A tyrosine on a loop of the target, right beside an isoleucine, marks out this site, which also holds a small hydrophobic patch and charged side chains of both signs. The target is a DUF1330 domain-containing protein from Halioxenophilus aromaticivorans, and the binder is a 114-residue nanobody.

Target sequence: MLHDLQKTQEMNNMTAYIIFTRENSIQDEKAMDQYSTMTRQAPKDPNLKPLVIYGDVRSLEGSTPDGVIILQFPDREKAESWYFSEDYQKAIPWRKKAADYRAFIVDGLG

Starting nanobody: DVQLQESGGGLVQAGGSLRLSCAASGSILGLYEVGWWRQAPGKEREFVARIRDRKSTKLADSVKGRFTISIDSAENTLALQMNRLKPEDTAVYYCFAANYDEYWGQGTQVTVSS

This is the structural model for those sequences.
């Protein structure tokens, strides 16, 4: 019982990633500027490690996103805490006005 | 951590030209925003030009038509071509870059004599 719960807890604490893909070109540059300003000025989350911030994209198959962000967190709980933080939630409307994005969390291997 | 180093500043007569360069310790194409700001004596640092996402260029109104910003991917440098310089362009010019963090160069002096 306790060993099984601890093992489940350890698996649930695997490294997690939030991936943003910008699906099309920016449609409102002023909104993008506002979003960028707000996110840069927000308090830094000590659990957030930026791995990709709109790096150059080389298409291999299928449609190519206009941009990609990959953020690493120690676990899914930390990733959700950042995404649903008051500061980030305030910025989201500007990001959505600026361009079409997909955003999702994926568990890593640890 | 990105280190930025400007070069190309100097003294030039009004109407002349200068080309500033900024070398980055990492890939400049990997930086979301790169650009130039300047600060004249007794004034606040002001925006000059930037390239965002390797493609979206913006210049301050005061330099449009005279300055051109570009990335030389082969040299891994950001450049600012400054033409038809005026005494009002006299300032320390700072290279700027941003991803998640912001990075600044040490600055290079540009002096335009009348």
């Amino acid at each position: 019982m306790l060993h099984d719960l601890q093992k489940t807890q350890e698996m649930n604490n695997m490294t997690a990633y939030i991936i943003f893909t910008r699906e099309n070109s920016i449609q409102d540059e002023k909104a993008m500027d506002q979003y960028s300003t707000m996110t840069r000025q927000a308090p830094k989350d000590p659990n957030l490690k930026p791995l990709v911030i709109y790096g150059d994209v080389r298409s291999l198959e299928g449609s190519t996103p206009d941009g990609v962000i990959i953020l690493q967190f120690p676990d899914r709980e930390k990733a959700e805490s950042w995404y649903f933080s008051e500061d980030y939630q305030k910025a989201i409307p500007w990001r959505k006005k600026a361009a079409d994005y997909r955003a999702f969390i994926v568990d890593g291997l640890g | 951590d990105v280190q930025l180093q400007e070069s190309g500043g100097g003294l030039v007569q009004a109407g002349g030209s200068l080309r500033l360069s900024c070398a980055a310790s990492g890939s400049i194409l990997g930086l979301y925003e790169v650009g130039w700001w300047r600060q004249a004596p007794g004034k606040e640092r002001e925006f000059v030009a930037r390239i965002r996402d390797r493609k979206s260029t913006k210049l301050a109104d005061s330099v449009k038509g005279r300055f051109t910003i570009s990335i030389d991917s082969a040299e891994n440098t950001l450049a600012l071509q400054m033409n038809r310089l005026k005494p009002e362009d006299t300032a320390v010019y700072y290279c700027f870059a941003a991803n998640y963090d912001e990075y600044w160069g040490q600055g290079t002096q540009v002096t335009v004599s009348s």

The structures, and every call on whether a change helps, hurts or preserves binding, are computed rather than measured. Numbering runs sequentially along each chain, with no antibody scheme. Each change is made to the parent, meaning the best nanobody so far, and judged against it.

At the start, the binder's CDR1 rests Y32 against that target tyrosine, Y54, and pairs E33 with target R40. In CDR2, R52, D53 and K55 form salt bridges with target D33, R22 and D66 respectively, while R54 hydrogen bonds to the backbone of target Y54. In CDR3, N99 touches target I53, Y100 lies against target K44, L48 and P50, and D101 pairs with target K44.

## Trial 1: Y100D

Y100D: a worse binder, by prediction. The parent's tyrosine covers target K44, L48 and P50 and makes a backbone hydrogen bond to K44. Aspartate is short and charged, probably a poor match for that largely nonpolar surface, though the variant cannot be placed reliably enough to read its contacts.

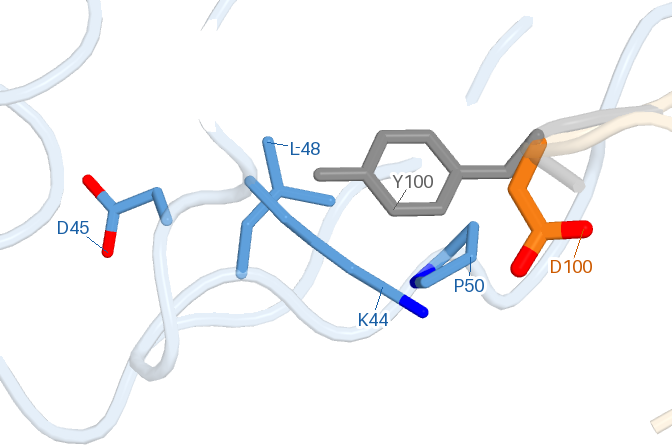
Y100D beside target K44, L48 and P50, with the old side chain in gray, the new one in orange and target residues in blue. Only one of the repeated predictions is pictured each time, with dashes for its possible hydrogen bonds; a bond that most other predictions lack is treated as absent in the text.

## Trial 2: Y100Q

The Y100Q substitution sharply reduces predicted affinity for the target. Again there is no trustworthy pose. Glutamine is neutral, which suggests that the trouble goes beyond charge to the loss of the ring over target L48 and P50.

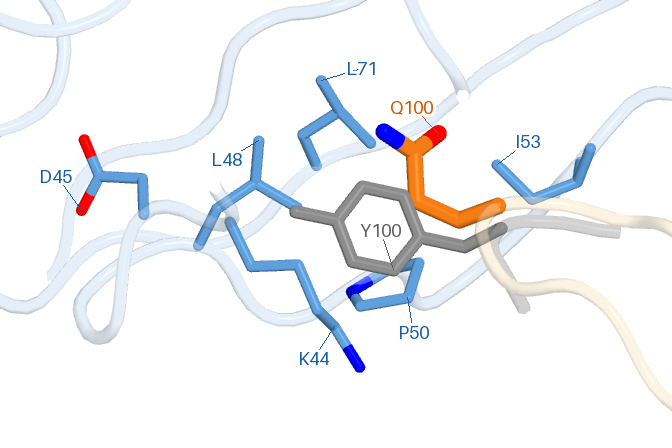
Y100Q with target K44, L48, P50, I53 and L71.

## Trial 3: Y100R

According to the structural model, Y100R greatly decreases binding to the target. Arginine has plenty of bulk, but it would bring a positive charge to a hydrophobic patch next to target K44. That explanation is tentative, since this pose is also uncertain.

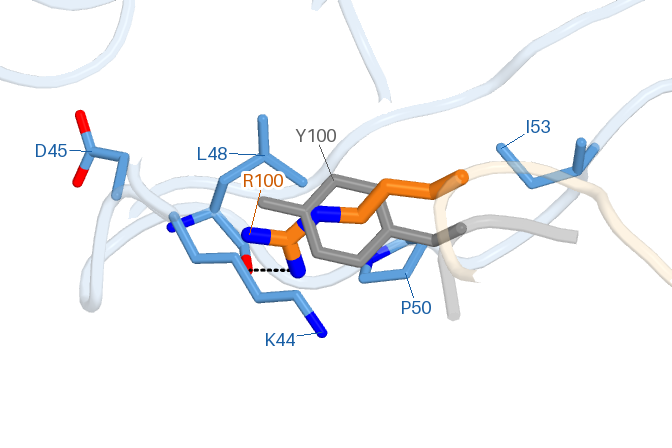
Y100R near target K44, D45, L48 and P50.

## Trial 4: Y100A

Introduce Y100A and what you get is a decline in predicted binding. Alanine still touches target P50, but the contacts with K44 and L48 are gone. A methyl group presumably buries too little of the patch, although the contacts don't explain why it costs less than glutamine or arginine.

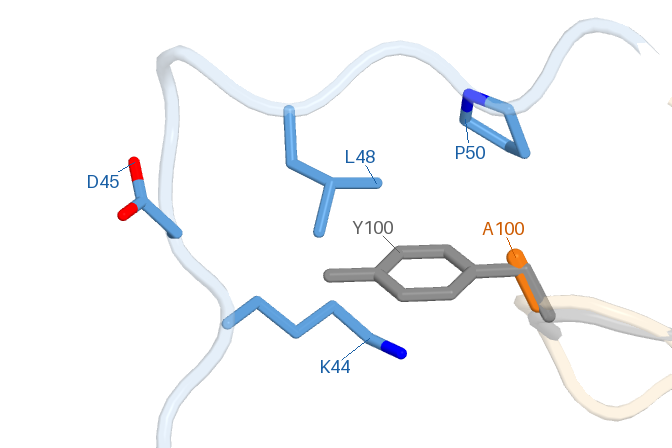
Y100A against target K44, L48 and P50.

## Trial 5: S56I/A98W

S56I/A98W: a better binder in the model, and the new parent. In CDR2, S56 only grazes target E29, whereas isoleucine settles against I26, E29 and M32. In CDR3, A98 hardly reaches target R40, while tryptophan lies against it. Binder Y32 also gains contact with target I53 and S36, including a hydrogen bond to the serine.

Both changes plausibly fill space that small side chains leave empty, but they arrive together, so neither can take the credit alone.

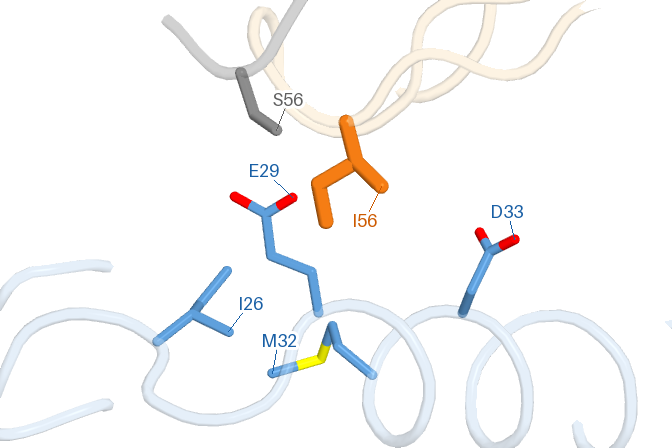
S56I with target I26, E29, M32 and D33.

## Trial 6: Y32K

The Y32K substitution reduces computed affinity by a wide margin. Lysine keeps the hydrogen bond to target S36 and still touches I53 and Y54. Elsewhere, despite some new contacts, binder D53 loses its salt bridge to target R22, and binder Y100 lets go of target K44. The ring at 32 may help seat the neighboring loops in a way a flexible chain cannot.

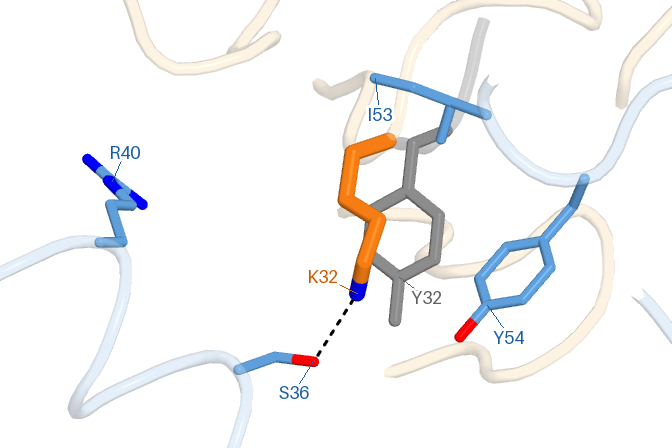
Y32K among target S36, R40, I53 and Y54.

## Trial 7: D53Y

According to the model, D53Y decreases binding. This CDR2 position trades its salt bridge with target R22 for packing against target Y54. Binder F96 and E102 pick up contacts with target R40, but the gains apparently do not pay for the lost charge pair.

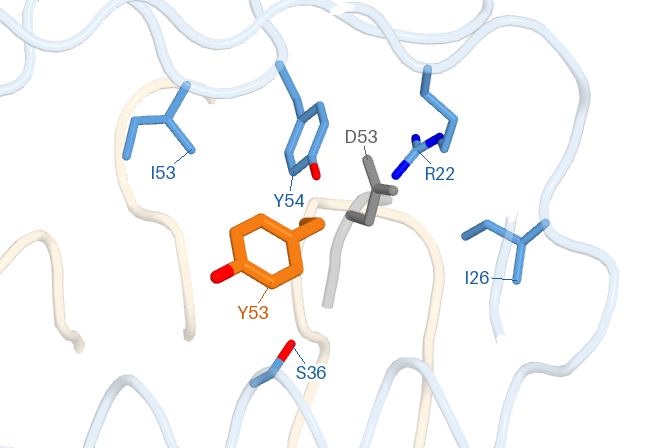
D53Y with target R22, I26 and Y54.

## Trial 8: W98E

Introduce W98E and you get a steep decline in predicted binding. Glutamate stays against target R40 and even adds a salt bridge to it. Meanwhile, binder R50 loses its bridge to target D33, and binder D53 sits near the like charge of target D66. A broad ring seems to be worth more here than an opposite charge, perhaps because a carboxylate is costly to strip of water.

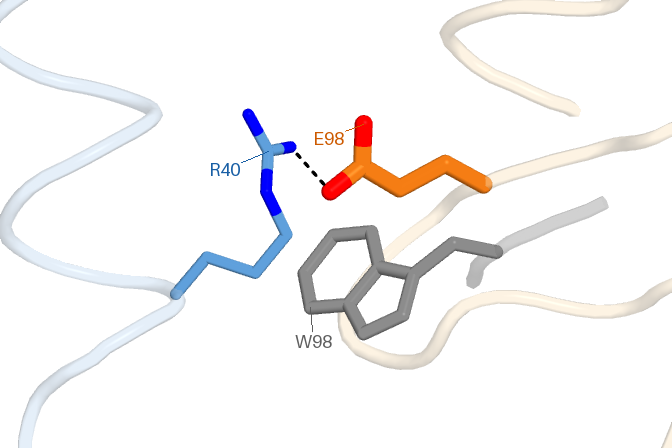
W98E next to target R40.

## Trial 9: I56R

I56R: a better predicted binder, so the parent now carries R56 and W98. Arginine gives up the contact with target M32, but keeps I26 and turns simple packing against E29 into a salt bridge. Its long stem and charged tip appear to suit this mixed surface, even with target R22 close by. Binder K58 also gains a bridge to target D33 and binder W98 reaches target I53, while binder Y32 loses target S36.

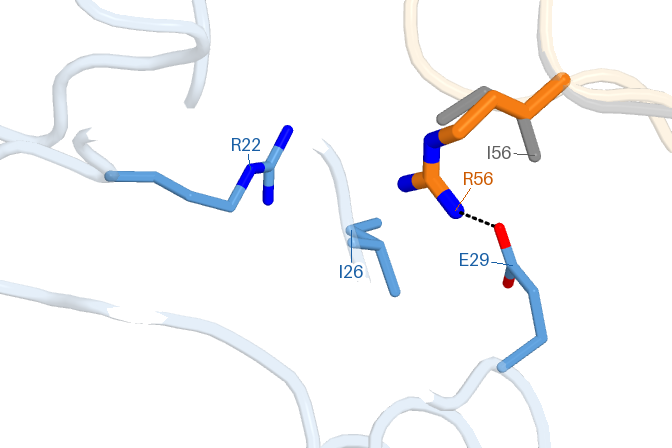
I56R with target R22, I26 and E29, the old binder laid onto the new pose.

## Trial 10: W98Y

The W98Y substitution strongly reduces predicted affinity. Tryptophan spans target R40 and I53, whereas tyrosine reaches only R40. Target D33 also switches a salt bridge from binder K58 to binder R56. Being aromatic is apparently not enough at 98, and the larger indole probably matters.

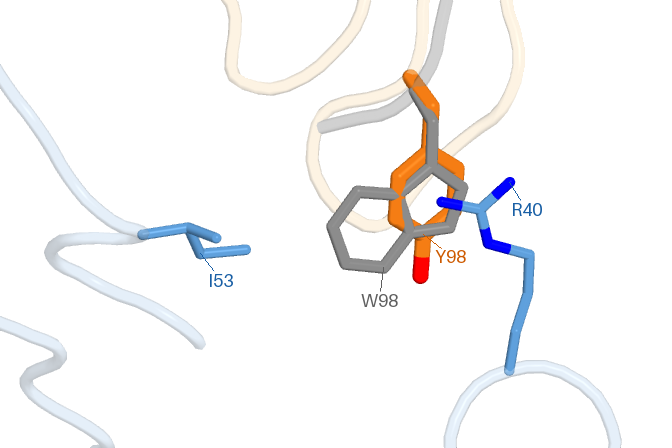
W98Y beside target R40 and I53.

## Trial 11: Y100W

According to the structural model, Y100W leaves binding about where it is, so the parent keeps Y100. Tryptophan preserves the backbone hydrogen bond to target K44 and the contacts with L48, P50 and I53, exchanging packing against K44 for L71. Either large aromatic seems able to cover this patch.

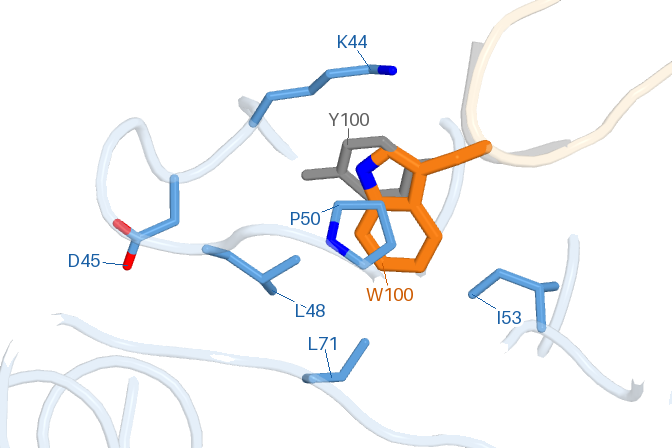
Y100W among target K44, L48, P50, I53 and L71.

## Trial 12: Y32D

Put in Y32D and the expected result is weaker binding. Aspartate still touches target I53 but no longer Y54. Binder D53 picks up contact with that tyrosine, while binder R54 comes away from target D56. As with lysine, a charged side chain looks like a poor replacement for the ring.

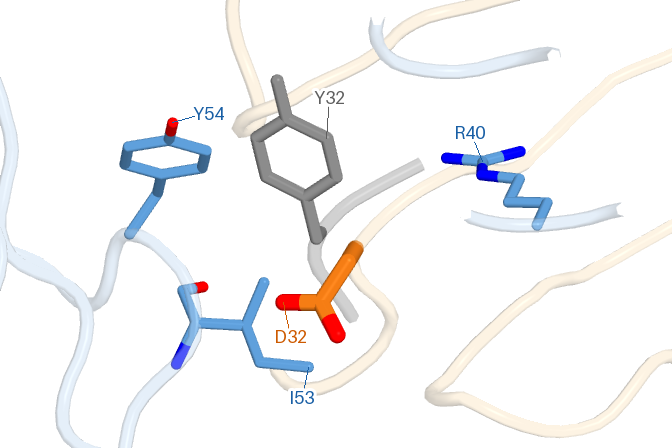
Y32D near target R40, I53 and Y54.

## Trial 13: N99R

N99R: no real change in predicted binding, and N99 stays. In this parent the asparagine only brushes target I53, and arginine does the same. The position likely contributes little, despite lying between W98 and Y100 in CDR3.

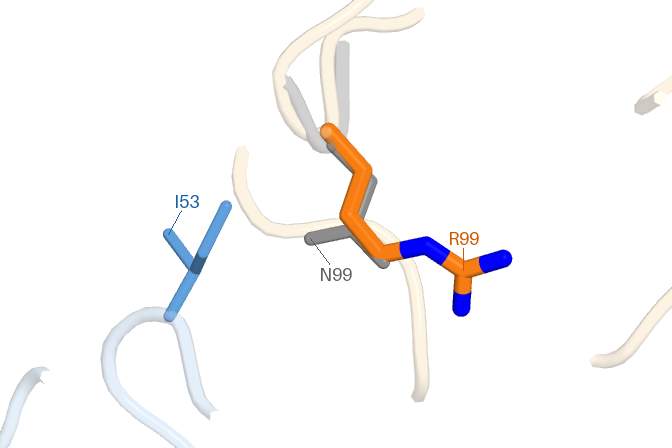
N99R alongside target I53.

## Trial 14: R50N/Y100H

The R50N/Y100H pair reduces modelled affinity. In CDR2, asparagine loses the salt bridge from R50 to target D33 and finds no lasting contact of its own. At 100, histidine keeps the backbone hydrogen bond to target K44 but rests only against P50. Either loss could account for the result, and this trial cannot separate them.

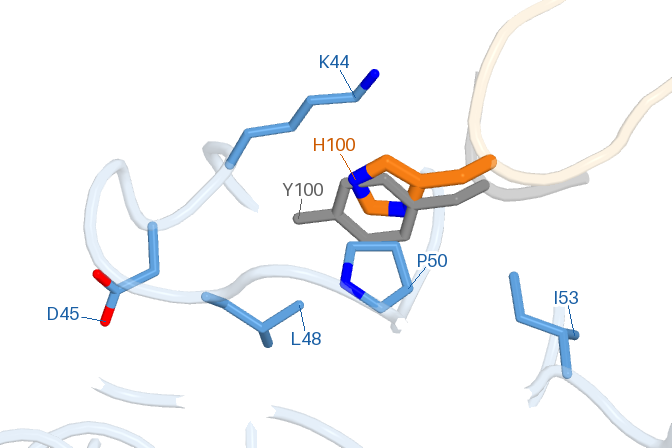
Y100H with target K44, L48, P50 and I53.

## Trial 15: D53Y

According to the model, D53Y greatly decreases binding when made in the R56 parent. Once more the bridge to target R22 gives way to contact with target Y54, and this time binder R54 also loses target D56. The penalty may be larger because binder R56 now sits near target R22, where an acid at 53 would help offset the crowded positive charge.

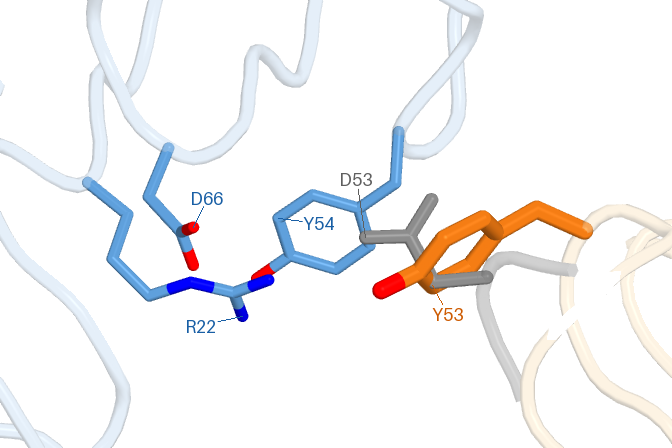
D53Y beside target R22, Y54 and D66.

## Trial 16: Y32K

Introduce Y32K into the R56 parent and predicted binding again falls steeply. The parent's ring lies against target I53 and Y54, while the lysine variant has no dependable pose to compare. Since this parent already lacks the hydrogen bond to target S36, the tyrosine's value probably lies in its packing.

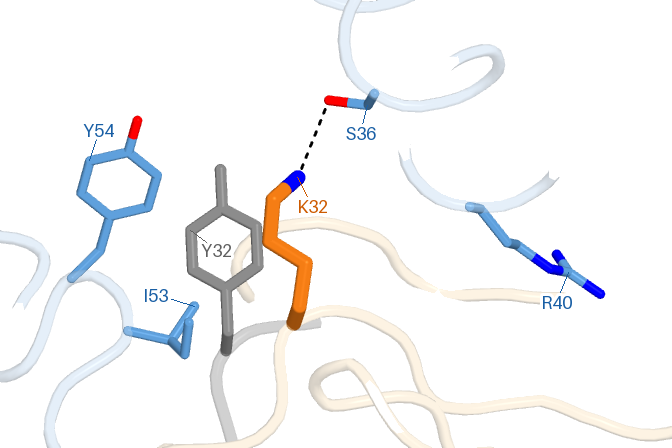
Y32K near target S36, R40, I53 and Y54.

## Trial 17: Y32L/R56E

Y32L/R56E: a much worse binder, as computed. Leucine retains contact with target I53 and Y54. Glutamate loses target I26 and the bridge to E29, ending up near the negative charge of target D33. The whole pose shifts, and binder D53 separates from target R22. The charge reversal is a reasonable suspect, but neither change is tested alone, so leucine cannot be cleared.

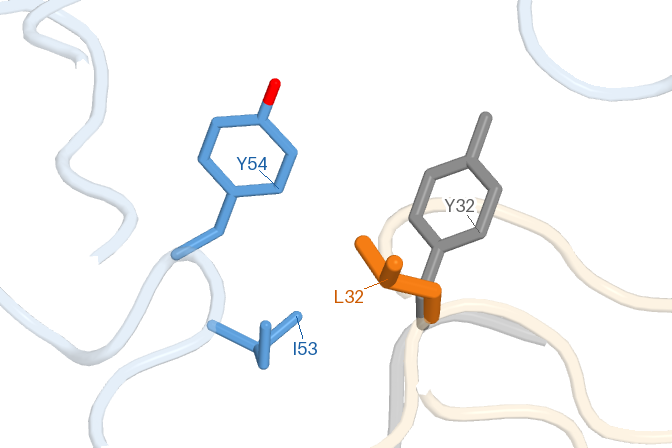
Y32L with target I53 and Y54, the old binder laid onto the new pose.

## Trial 18: D53E

The D53E substitution enhances predicted affinity and is carried forward. Glutamate keeps the salt bridge with target R22 and adds packing against target Y54. The extra methylene seems to provide the contact that tyrosine makes at this position without sacrificing the charge.

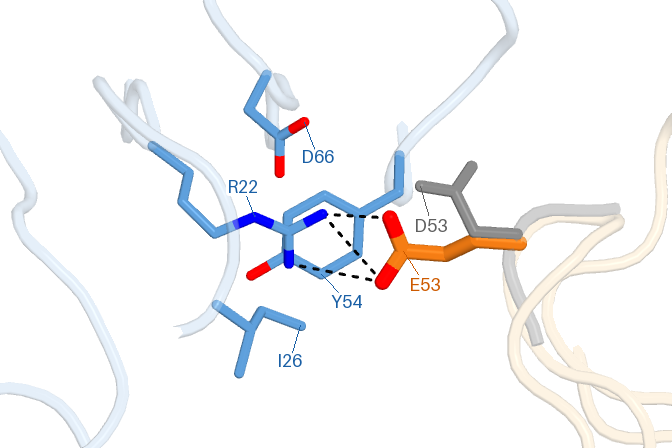
D53E among target R22, I26, Y54 and D66.

## The design and the target's preferences

The best design overall carries D53E/S56R/A98W and is predicted to bind far better than the starting nanobody, with a confidently modelled interface.

Final sequence: DVQLQESGGGLVQAGGSLRLSCAASGSILGLYEVGWWRQAPGKEREFVARIRERKRTKLADSVKGRFTISIDSAENTLALQMNRLKPEDTAVYYCFAWNYDEYWGQGTQVTVSS

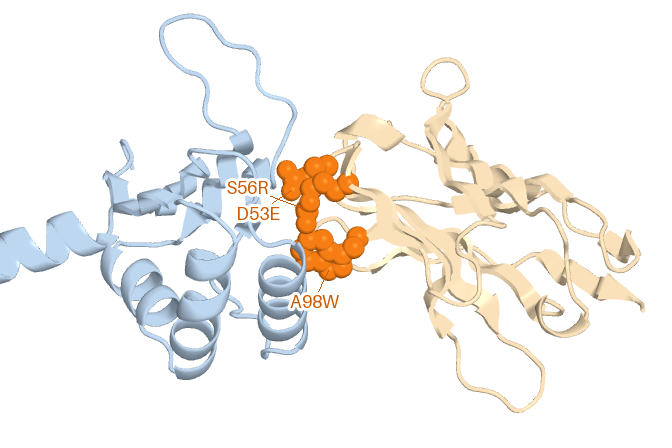
The whole final complex, with the target in pale blue, the binder in pale orange and side chains that differ from the start as orange spheres.

The predictions favor three large aromatics on the binder: tyrosine at 32 against target I53 and Y54, tryptophan at 98 across target R40 and I53, and tyrosine or tryptophan at 100 over target L48 and P50. Binder position 99 accepts arginine with no evident gain or loss.

In CDR2, they favor side chains that both pair a charge and pack: glutamate at 53 for target R22 and Y54, and arginine at 56 for target E29 and I26. Around these, binder R50, R52 and K58 pair with target D33, binder E33 with target R40, and binder D101 with target K44, while binder R54 holds the backbone of target Y54. None of these supporting residues is tested on its own.

The predictions argue against small, charged or flexible polar replacements for the aromatics, a smaller ring at 98, giving up the acid at 53 and, less certainly, an acid at 56. On this surface, a new contact tends to help modelled binding when the existing rings and charge pairs stay in place.